Scientist: The target is the HTH-type transcriptional regulator Xre from Sporomusaceae.

Target sequence: MYIDYNAIGQRIKKIRKQKYFTQEKLAENLEVSTVYISQVENGKTKLSLEMLIRIASLLDTDPGYFITGVSYTTKDYLKSDIAQFLKDFPPEQRQLIIDIAKLITKYK

Starting antibody Fv, with heavy (H:) and light (L:) chains each numbered sequentially: VH: EVQLVESGGGLVQPGGSLRLSCAASGFTFSESSMHWVRQAPGKGLEWVAGIYLEGGSTYYADSVKGRFTISADTSKNTAYLQMNSLRAEDTAVYYCARLSDDDGLYFDYWGQGTLVTVSS VL: DIQMTQSPSSLSASVGDRVTITCRASQDRYRYLAWYQQKPGKAPKLLISWASSLQSGVPSRFSGSGSGTDFTLTISSLQPEDFATYYCQQHYELPLTFGQGTKVEIK

Predicted starting complex, target first:
Amino acid sequence: MYIDYNAIGQRIKKIRKQKYFTQEKLAENLEVSTVYISQVENGKTKLSLEMLIRIASLLDTDPGYFITGVSYTTKDYLKSDIAQFLKDFPPEQRQLIIDIAKLITKYK
Amino acid sequence: EVQLVESGGGLVQPGGSLRLSCAASGFTFSESSMHWVRQAPGKGLEWVAGIYLEGGSTYYADSVKGRFTISADTSKNTAYLQMNSLRAEDTAVYYCARLSDDDGLYFDYWGQGTLVTVSS
Amino acid sequence: DIQMTQSPSSLSASVGDRVTITCRASQDRYRYLAWYQQKPGKAPKLLISWASSLQSGVPSRFSGSGSGTDFTLTISSLQPEDFATYYCQQHYELPLTFGQGTKVEIK
Repeated sequence: MYIDYNAIGQRIKKIRKQKYFTQEKLAENLEVSTVYISQVENGKTKLSLEMLIRIASLLDTDPGYFITGVSYTTKDYLKSDIAQFLKDFPPEQRQLIIDIAKLITKYK
Repeated sequence: EVQLVESGGGLVQPGGSLRLSCAASGFTFSESSMHWVRQAPGKGLEWVAGIYLEGGSTYYADSVKGRFTISADTSKNTAYLQMNSLRAEDTAVYYCARLSDDDGLYFDYWGQGTLVTVSS
Repeated sequence: DIQMTQSPSSLSASVGDRVTITCRASQDRYRYLAWYQQKPGKAPKLLISWASSLQSGVPSRFSGSGSGTDFTLTISSLQPEDFATYYCQQHYELPLTFGQGTKVEIK
């Protein structure tokens, strides 16, 4: 089993820059040094799961993206997963699942 | 040689709309962040909007939020500023600028600007 | 929003003079400060980033210093081509904000 900390670090850097966070702003909010942030982003430090979750929260990003490189946004993920899930059901059961989903939307 | 060329400025009535273009060359546009900064006649600089091309995230100054939309077309290496519901205080020279590739939020290259005049 | 206040608003100086322009941030910006030069009818040009890092191609008579809330741009020996308006900009966070400008006139 192997964790690619360089890939994780590059994804953190990518999202941080897209959100217009400077390294100093991220470091300040995490109460760490900018050297630490730079080391994480370059894969030179093995960040903890707790730190990964804190970074994801500050950047408003799914922590799964940092690990896998795949975005699991709630909207896009649910569309794709529901389509794959329903594909294996008979048509009668698909309609029942859809009807249940419509009923759920009524209870906001 | 980085080049940024704005176009689309002109005279428009209050409440009108205008779309500015910023044609970019000399760098990898799809990996950049492009911004609009304006300068009212005889006044200072005001940041207006920015887009990060990878991922498409956009940000706006409060003074233009809801009225202006920044966008880009990577196939044309061009950024756009759609300006709606224009007001007299929007009169300015509009510059497009490229955000530095390092960790600071400053502009290393600027276009020559295009004048937008909002007057009845 | 972070207010950036430049001083003075304008100045006149002779060729060869040492010129100092100050910029004050309303909150700590660490070293996230840039300086731009704008000549009449032209776009701004980046001079300095990170409070003191000189942009490539900028003459060494330009220097920047400071951190936190107080920053200074210095021109050690003013030249005729330095007639311009100078702007500071905090580059720590959005919204990006600029000082109101300092116009440097050469006698």

All structures and binding changes here are computed, not measured in the lab.

True or false: H:Gly55→Glu weakens predicted binding.

Colleague: True, it weakens. In CDR-H2, glycine only grazes the target's Gln18. Glutamate rests against it and forms a salt bridge with Lys14, but H:Glu54 and H:Ser57 lose their hydrogen bonds to Gln18, and H:Ser33 no longer nestles against Tyr20. The new charge pair may not repay that disturbance.

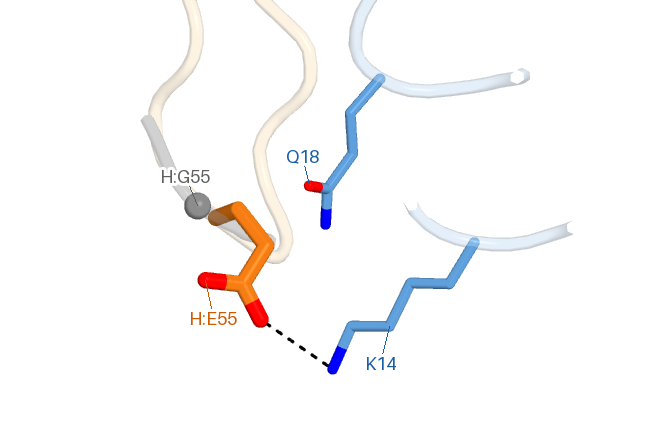
H:Gly55→Glu beside target Lys14 and Gln18, with the old side chain gray, the new one orange and target residues blue. Each close-up shows one of several predicted models, with close polar atoms joined by dashes; the description keeps to bonds found in a majority of the models.

Scientist: Tell me whether H:Asp102→Trp improves predicted affinity.

Colleague: No, it drops sharply. This CDR-H3 aspartate makes a backbone hydrogen bond with the target's Lys17, whereas tryptophan finds no lasting contact. H:Ser57 also lets go of Gln18, and H:Leu105 of Thr22. The bulky ring probably unsettles the loop.

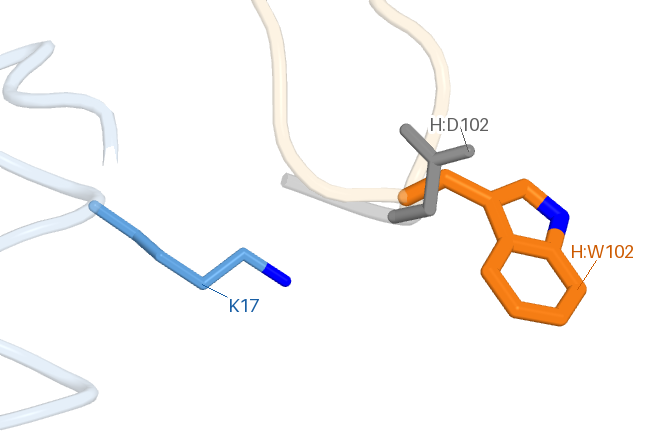
H:Asp102→Trp with target Lys17.

Scientist: Does H:Tyr59→Val outperform the best design so far?

Colleague: Yes, it is predicted to, and it carries forward. Both residues at this CDR-H2 position lie against the target's Tyr20, though with valine H:Ser33 loses its close fit there. The contacts don't explain the gain; perhaps a smaller side chain fits more easily.

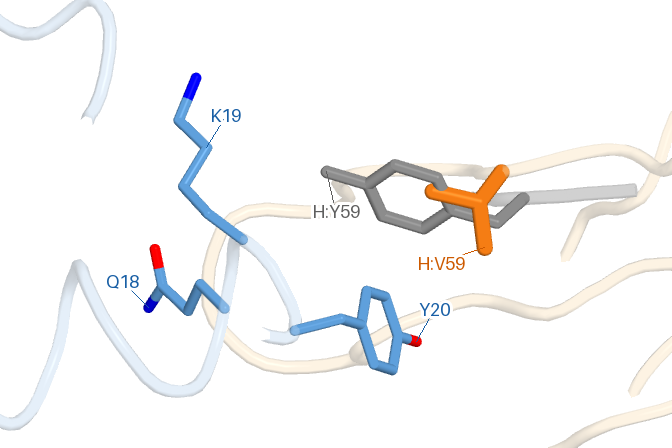
H:Tyr59→Val with target Gln18, Lys19 and Tyr20.

Scientist: True or false: H:Ser57→Asn makes a weaker binder in the model.

Colleague: False, it makes a stronger one, so H:Asn57 joins H:Val59. Like serine, asparagine hydrogen-bonds to the backbone of the target's Gln18, while L:Tyr30 loses its bond to Glu28. The longer amide might reach the backbone more comfortably, but no new contact accounts for the improvement.

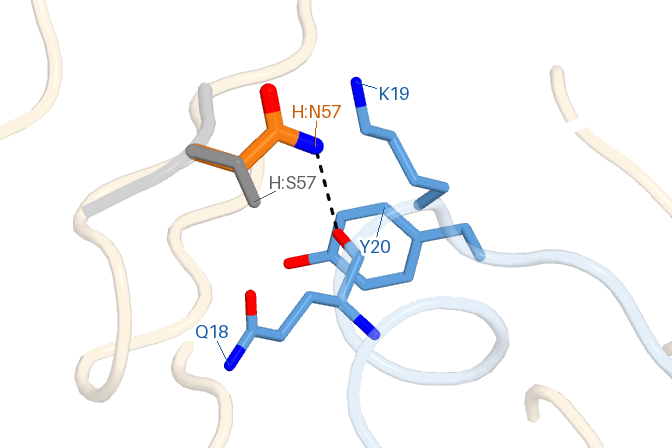
H:Ser57→Asn with target Gln18, Lys19 and Tyr20.

Scientist: Can you say whether H:Leu105→Ile raises expected affinity?

Colleague: It lowers it. Either isomer in CDR-H3 touches the target's Tyr20 and Thr22, but backbone hydrogen bonds disappear between H:Ile51 and Tyr20 and between L:Tyr92 and Thr22. Isoleucine branches closer to the main chain, which may nudge this target loop out of position.

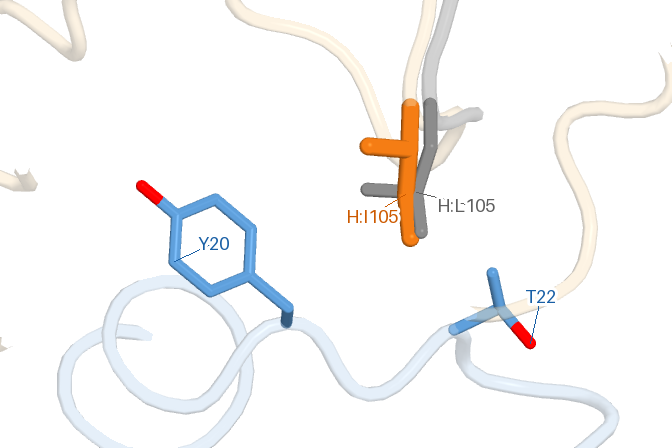
H:Leu105→Ile with target Tyr20 and Thr22.

Scientist: Does the H:Val59→Tyr variant beat the best design so far?

Colleague: No, it underperforms in the prediction. The restored tyrosine still meets the target's Tyr20, but H:Asn57 now just leans on Gln18 instead of bonding to its backbone. Valine is thus preferred with either serine or asparagine nearby, possibly because the ring crowds this spot.

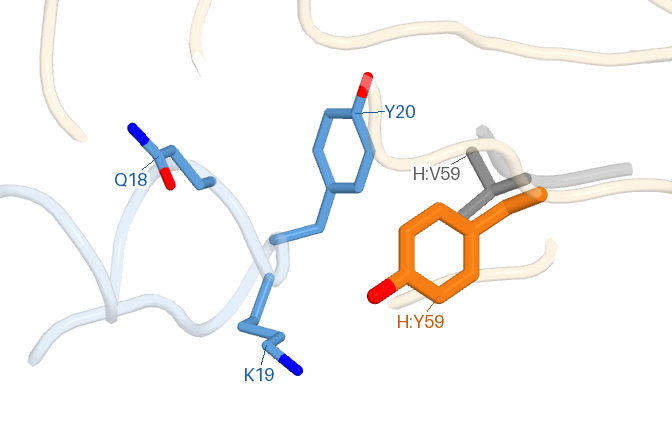
H:Val59→Tyr with target Gln18, Lys19 and Tyr20.

Scientist: True or false: H:Ser33→Leu reduces modelled binding.

Colleague: True, and by a lot. This CDR-H1 serine hydrogen-bonds to the target's Tyr20. Leucine has no hydroxyl and needs more room, so it plausibly obstructs the tyrosine. The variant's placement on the target is too uncertain to read new contacts from.

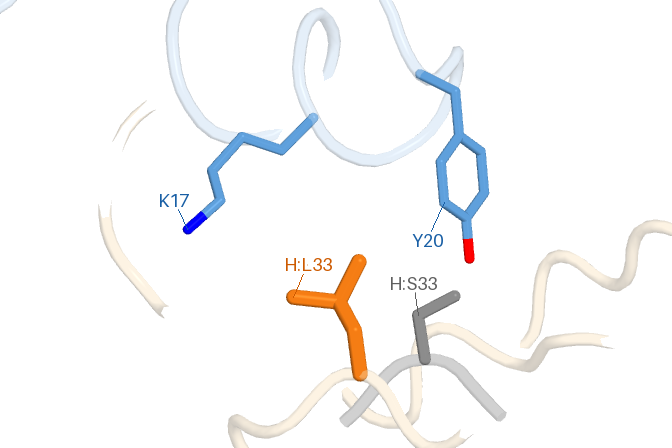
H:Ser33→Leu with target Lys17 and Tyr20.

Scientist: Tell me whether predicted affinity improves with H:Tyr52→Gln.

Colleague: No, it falls. The CDR-H2 tyrosine lies across the target's Lys17, Gln18 and Tyr20. Glutamine keeps the latter contacts, including the backbone bond with Tyr20, but trades packing against Lys17 for a hydrogen bond to its backbone. H:Glu54 also loses its salt bridge to Lys14. A broad ring seems to support this patch better.

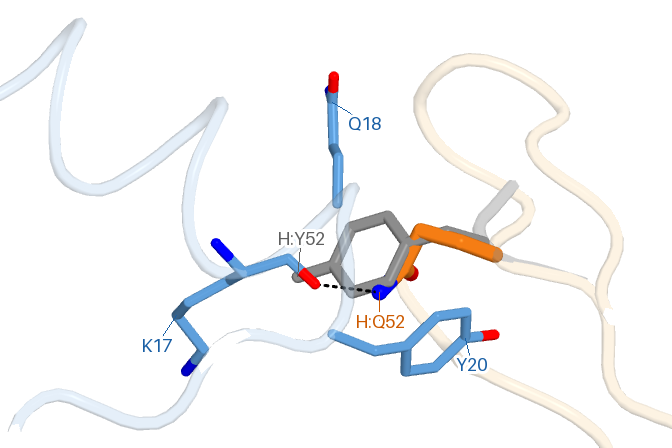
H:Tyr52→Gln with target Lys17, Gln18 and Tyr20.

Scientist: Does H:Asp103→Gly do better than the best design so far?

Colleague: No, it is expected to do worse. From CDR-H3, aspartate forms a salt bridge with the target's Arg16 and sits against Gln23. Glycine does neither and merely brushes Thr22. The lost charge pairing is a likely cause, perhaps along with a floppier loop.

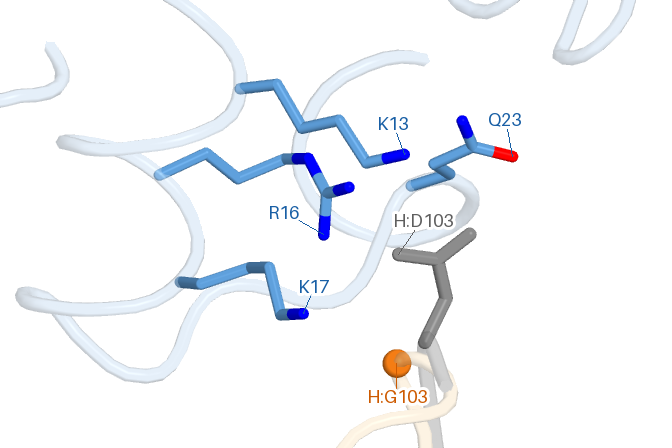
H:Asp103→Gly with target Lys13, Arg16, Lys17 and Gln23.

Scientist: True or false: L:His91→Tyr weakens computed binding.

Colleague: True, it becomes much weaker. Neither residue at this CDR-L3 position does more than skim the target's Thr22, but with tyrosine H:Leu105 loses contact with that threonine. The effect looks indirect, with the larger ring perhaps displacing the neighbouring CDR-H3.

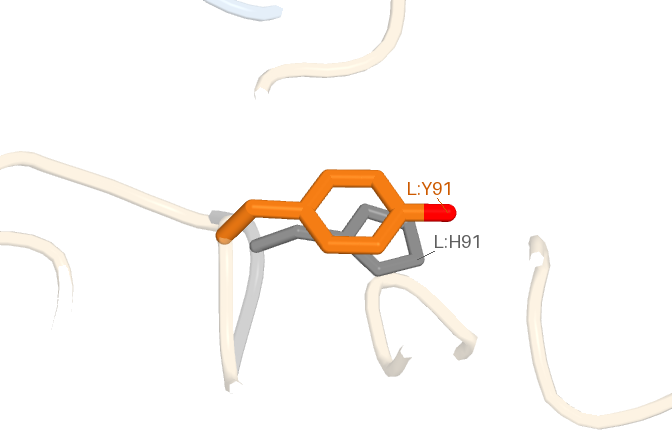
L:His91→Tyr, with no target residue close enough to be drawn.

Scientist: Can you say whether L:Tyr92→Leu improves affinity in the model?

Colleague: It does, and the substitution stays alongside H:Asn57 and H:Val59. Leucine keeps this CDR-L3 position's backbone bond with the target's Thr22 and its packing against Glu24 and Lys25, giving up the hydrogen bond to Glu28. That bond appears dispensable. Leucine may suit the aliphatic stems of those charged side chains, though the contacts don't establish why it helps.

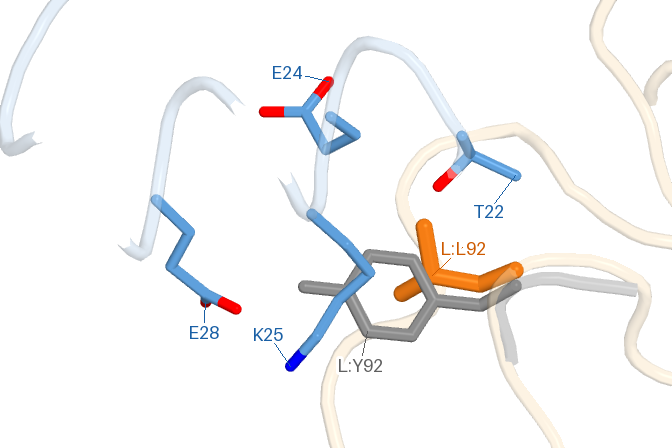
L:Tyr92→Leu with target Thr22, Glu24, Lys25 and Glu28.

Scientist: Does H:Val59→Lys outperform the best design so far?

Colleague: No, they are predicted to perform alike, so valine stays. Lysine also lies against the target's Tyr20, presumably using its hydrocarbon stem, although H:Leu105 loses touch with that ring. The position seems more tolerant of an aliphatic chain, even a charged one, than of tyrosine.

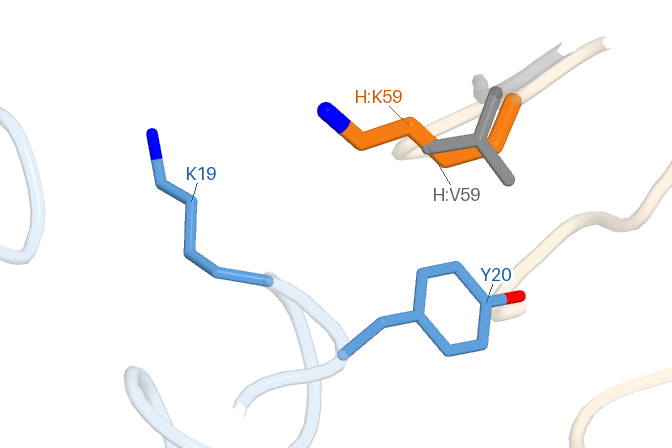
H:Val59→Lys with target Lys19 and Tyr20.

Scientist: True or false: L:Tyr30→Gly makes the predicted binding weaker.

Colleague: False; it hardly shifts, and the design stays as it is. The CDR-L1 tyrosine rests on the target's Glu24, while glycine makes no consistent contact. Removing a whole ring at so little cost suggests that this contact contributes little.

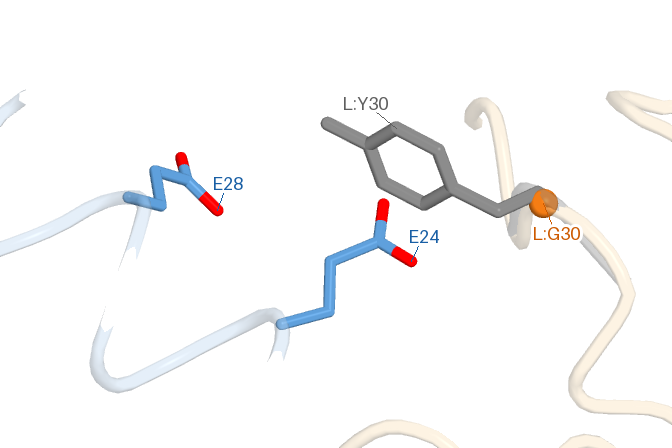
L:Tyr30→Gly with target Glu24 and Glu28.

Scientist: Tell me whether H:Gly55→Phe increases expected affinity.

Colleague: No, it declines. Where glycine scarcely reaches the target's Gln18, phenylalanine covers Lys14, Ile15 and Gln18. Like glutamate earlier, it adds contacts yet fares worse. CDR-H2 may need a backbone shape here that glycine adopts most easily.

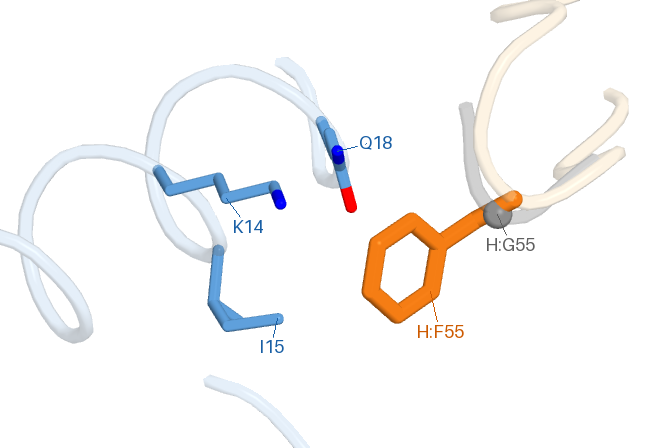
H:Gly55→Phe with target Lys14, Ile15 and Gln18.

Scientist: Does the L:Leu94→Tyr variant surpass the best design so far?

Colleague: No, the prediction puts it far behind. This CDR-L3 position touches the target's Tyr20 either way, and H:Asn57 gains a backbone bond with it. However, H:His35, H:Leu99 and H:Leu105 all lose their packing against Tyr20. The added ring probably pushes it out of its pocket.

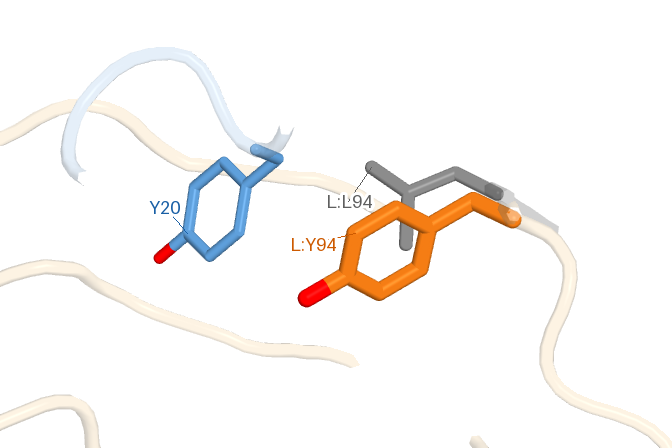
L:Leu94→Tyr with target Tyr20.

Scientist: True or false: L:Tyr32→Asn weakens binding in the model.

Colleague: False; it stays about level, and tyrosine is retained. That CDR-L1 ring contacts the target's Thr22 and Glu24 and hydrogen-bonds to the Glu24 backbone. Asparagine keeps only a hydrogen bond with Glu24, but L:Trp50 now settles against that glutamate, which may compensate.

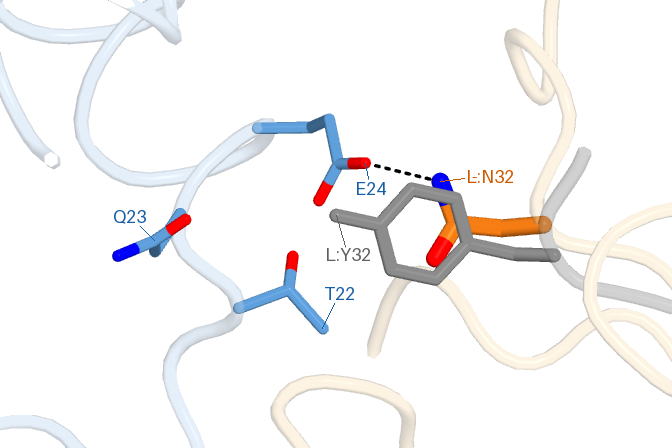
L:Tyr32→Asn with target Thr22, Gln23 and Glu24.

Scientist: Which design is best overall?

Colleague: The one combining H:Tyr59→Val, H:Ser57→Asn and L:Tyr92→Leu. It is predicted to bind far better than the starting design, with a confidently modelled interface.

Its sequence is: VH: EVQLVESGGGLVQPGGSLRLSCAASGFTFSESSMHWVRQAPGKGLEWVAGIYLEGGNTVYADSVKGRFTISADTSKNTAYLQMNSLRAEDTAVYYCARLSDDDGLYFDYWGQGTLVTVSS VL: DIQMTQSPSSLSASVGDRVTITCRASQDRYRYLAWYQQKPGKAPKLLISWASSLQSGVPSRFSGSGSGTDFTLTISSLQPEDFATYYCQQHLELPLTFGQGTKVEIK

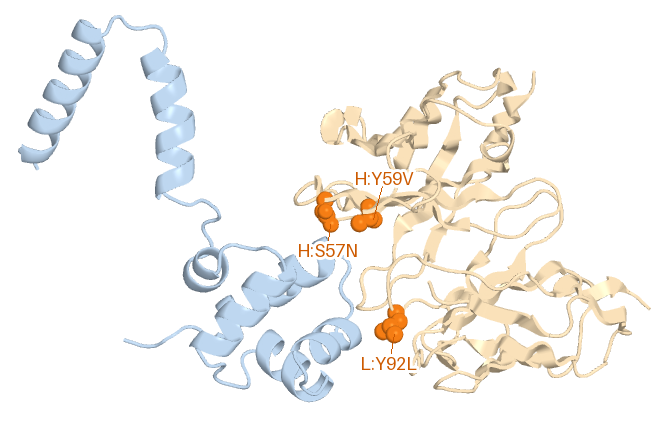
The whole final complex, with the target pale blue, the binder pale orange and side chains that differ from the start as orange spheres.

Scientist: What does this target want from a binder?

Colleague: The predictions favor a snug pocket for Tyr20, which sits in a target loop between helices. Small, polar H:Ser33 supplies a hydrogen bond, while H:His35, H:Val59, H:Leu99, H:Leu105 and L:Leu94 surround the ring. Backbone bonds from H:Ile51 and H:Tyr52 to Tyr20, and from L:Leu92 to Thr22, hold the loop.

On the helix before it, they favor acidic partners for the target's basic residues: H:Glu54 for Lys14, H:Asp101 for Lys17 and H:Asp103 for Arg16. They also prefer an aromatic ring at H:52, glycine at H:55 and asparagine at H:57 to meet the Gln18 backbone. On the helix after it, leucine suits L:92, and L:Glu93 pairs with Lys25. L:30 and L:32 each tolerate a smaller residue, and bonds to Glu28 appear optional.

The main thing to avoid is added bulk at H:33, H:102, L:91 or L:94, where the predicted losses are largest. Even isoleucine at H:105 is disfavored, and extra contacts from H:55 bring no predicted benefit.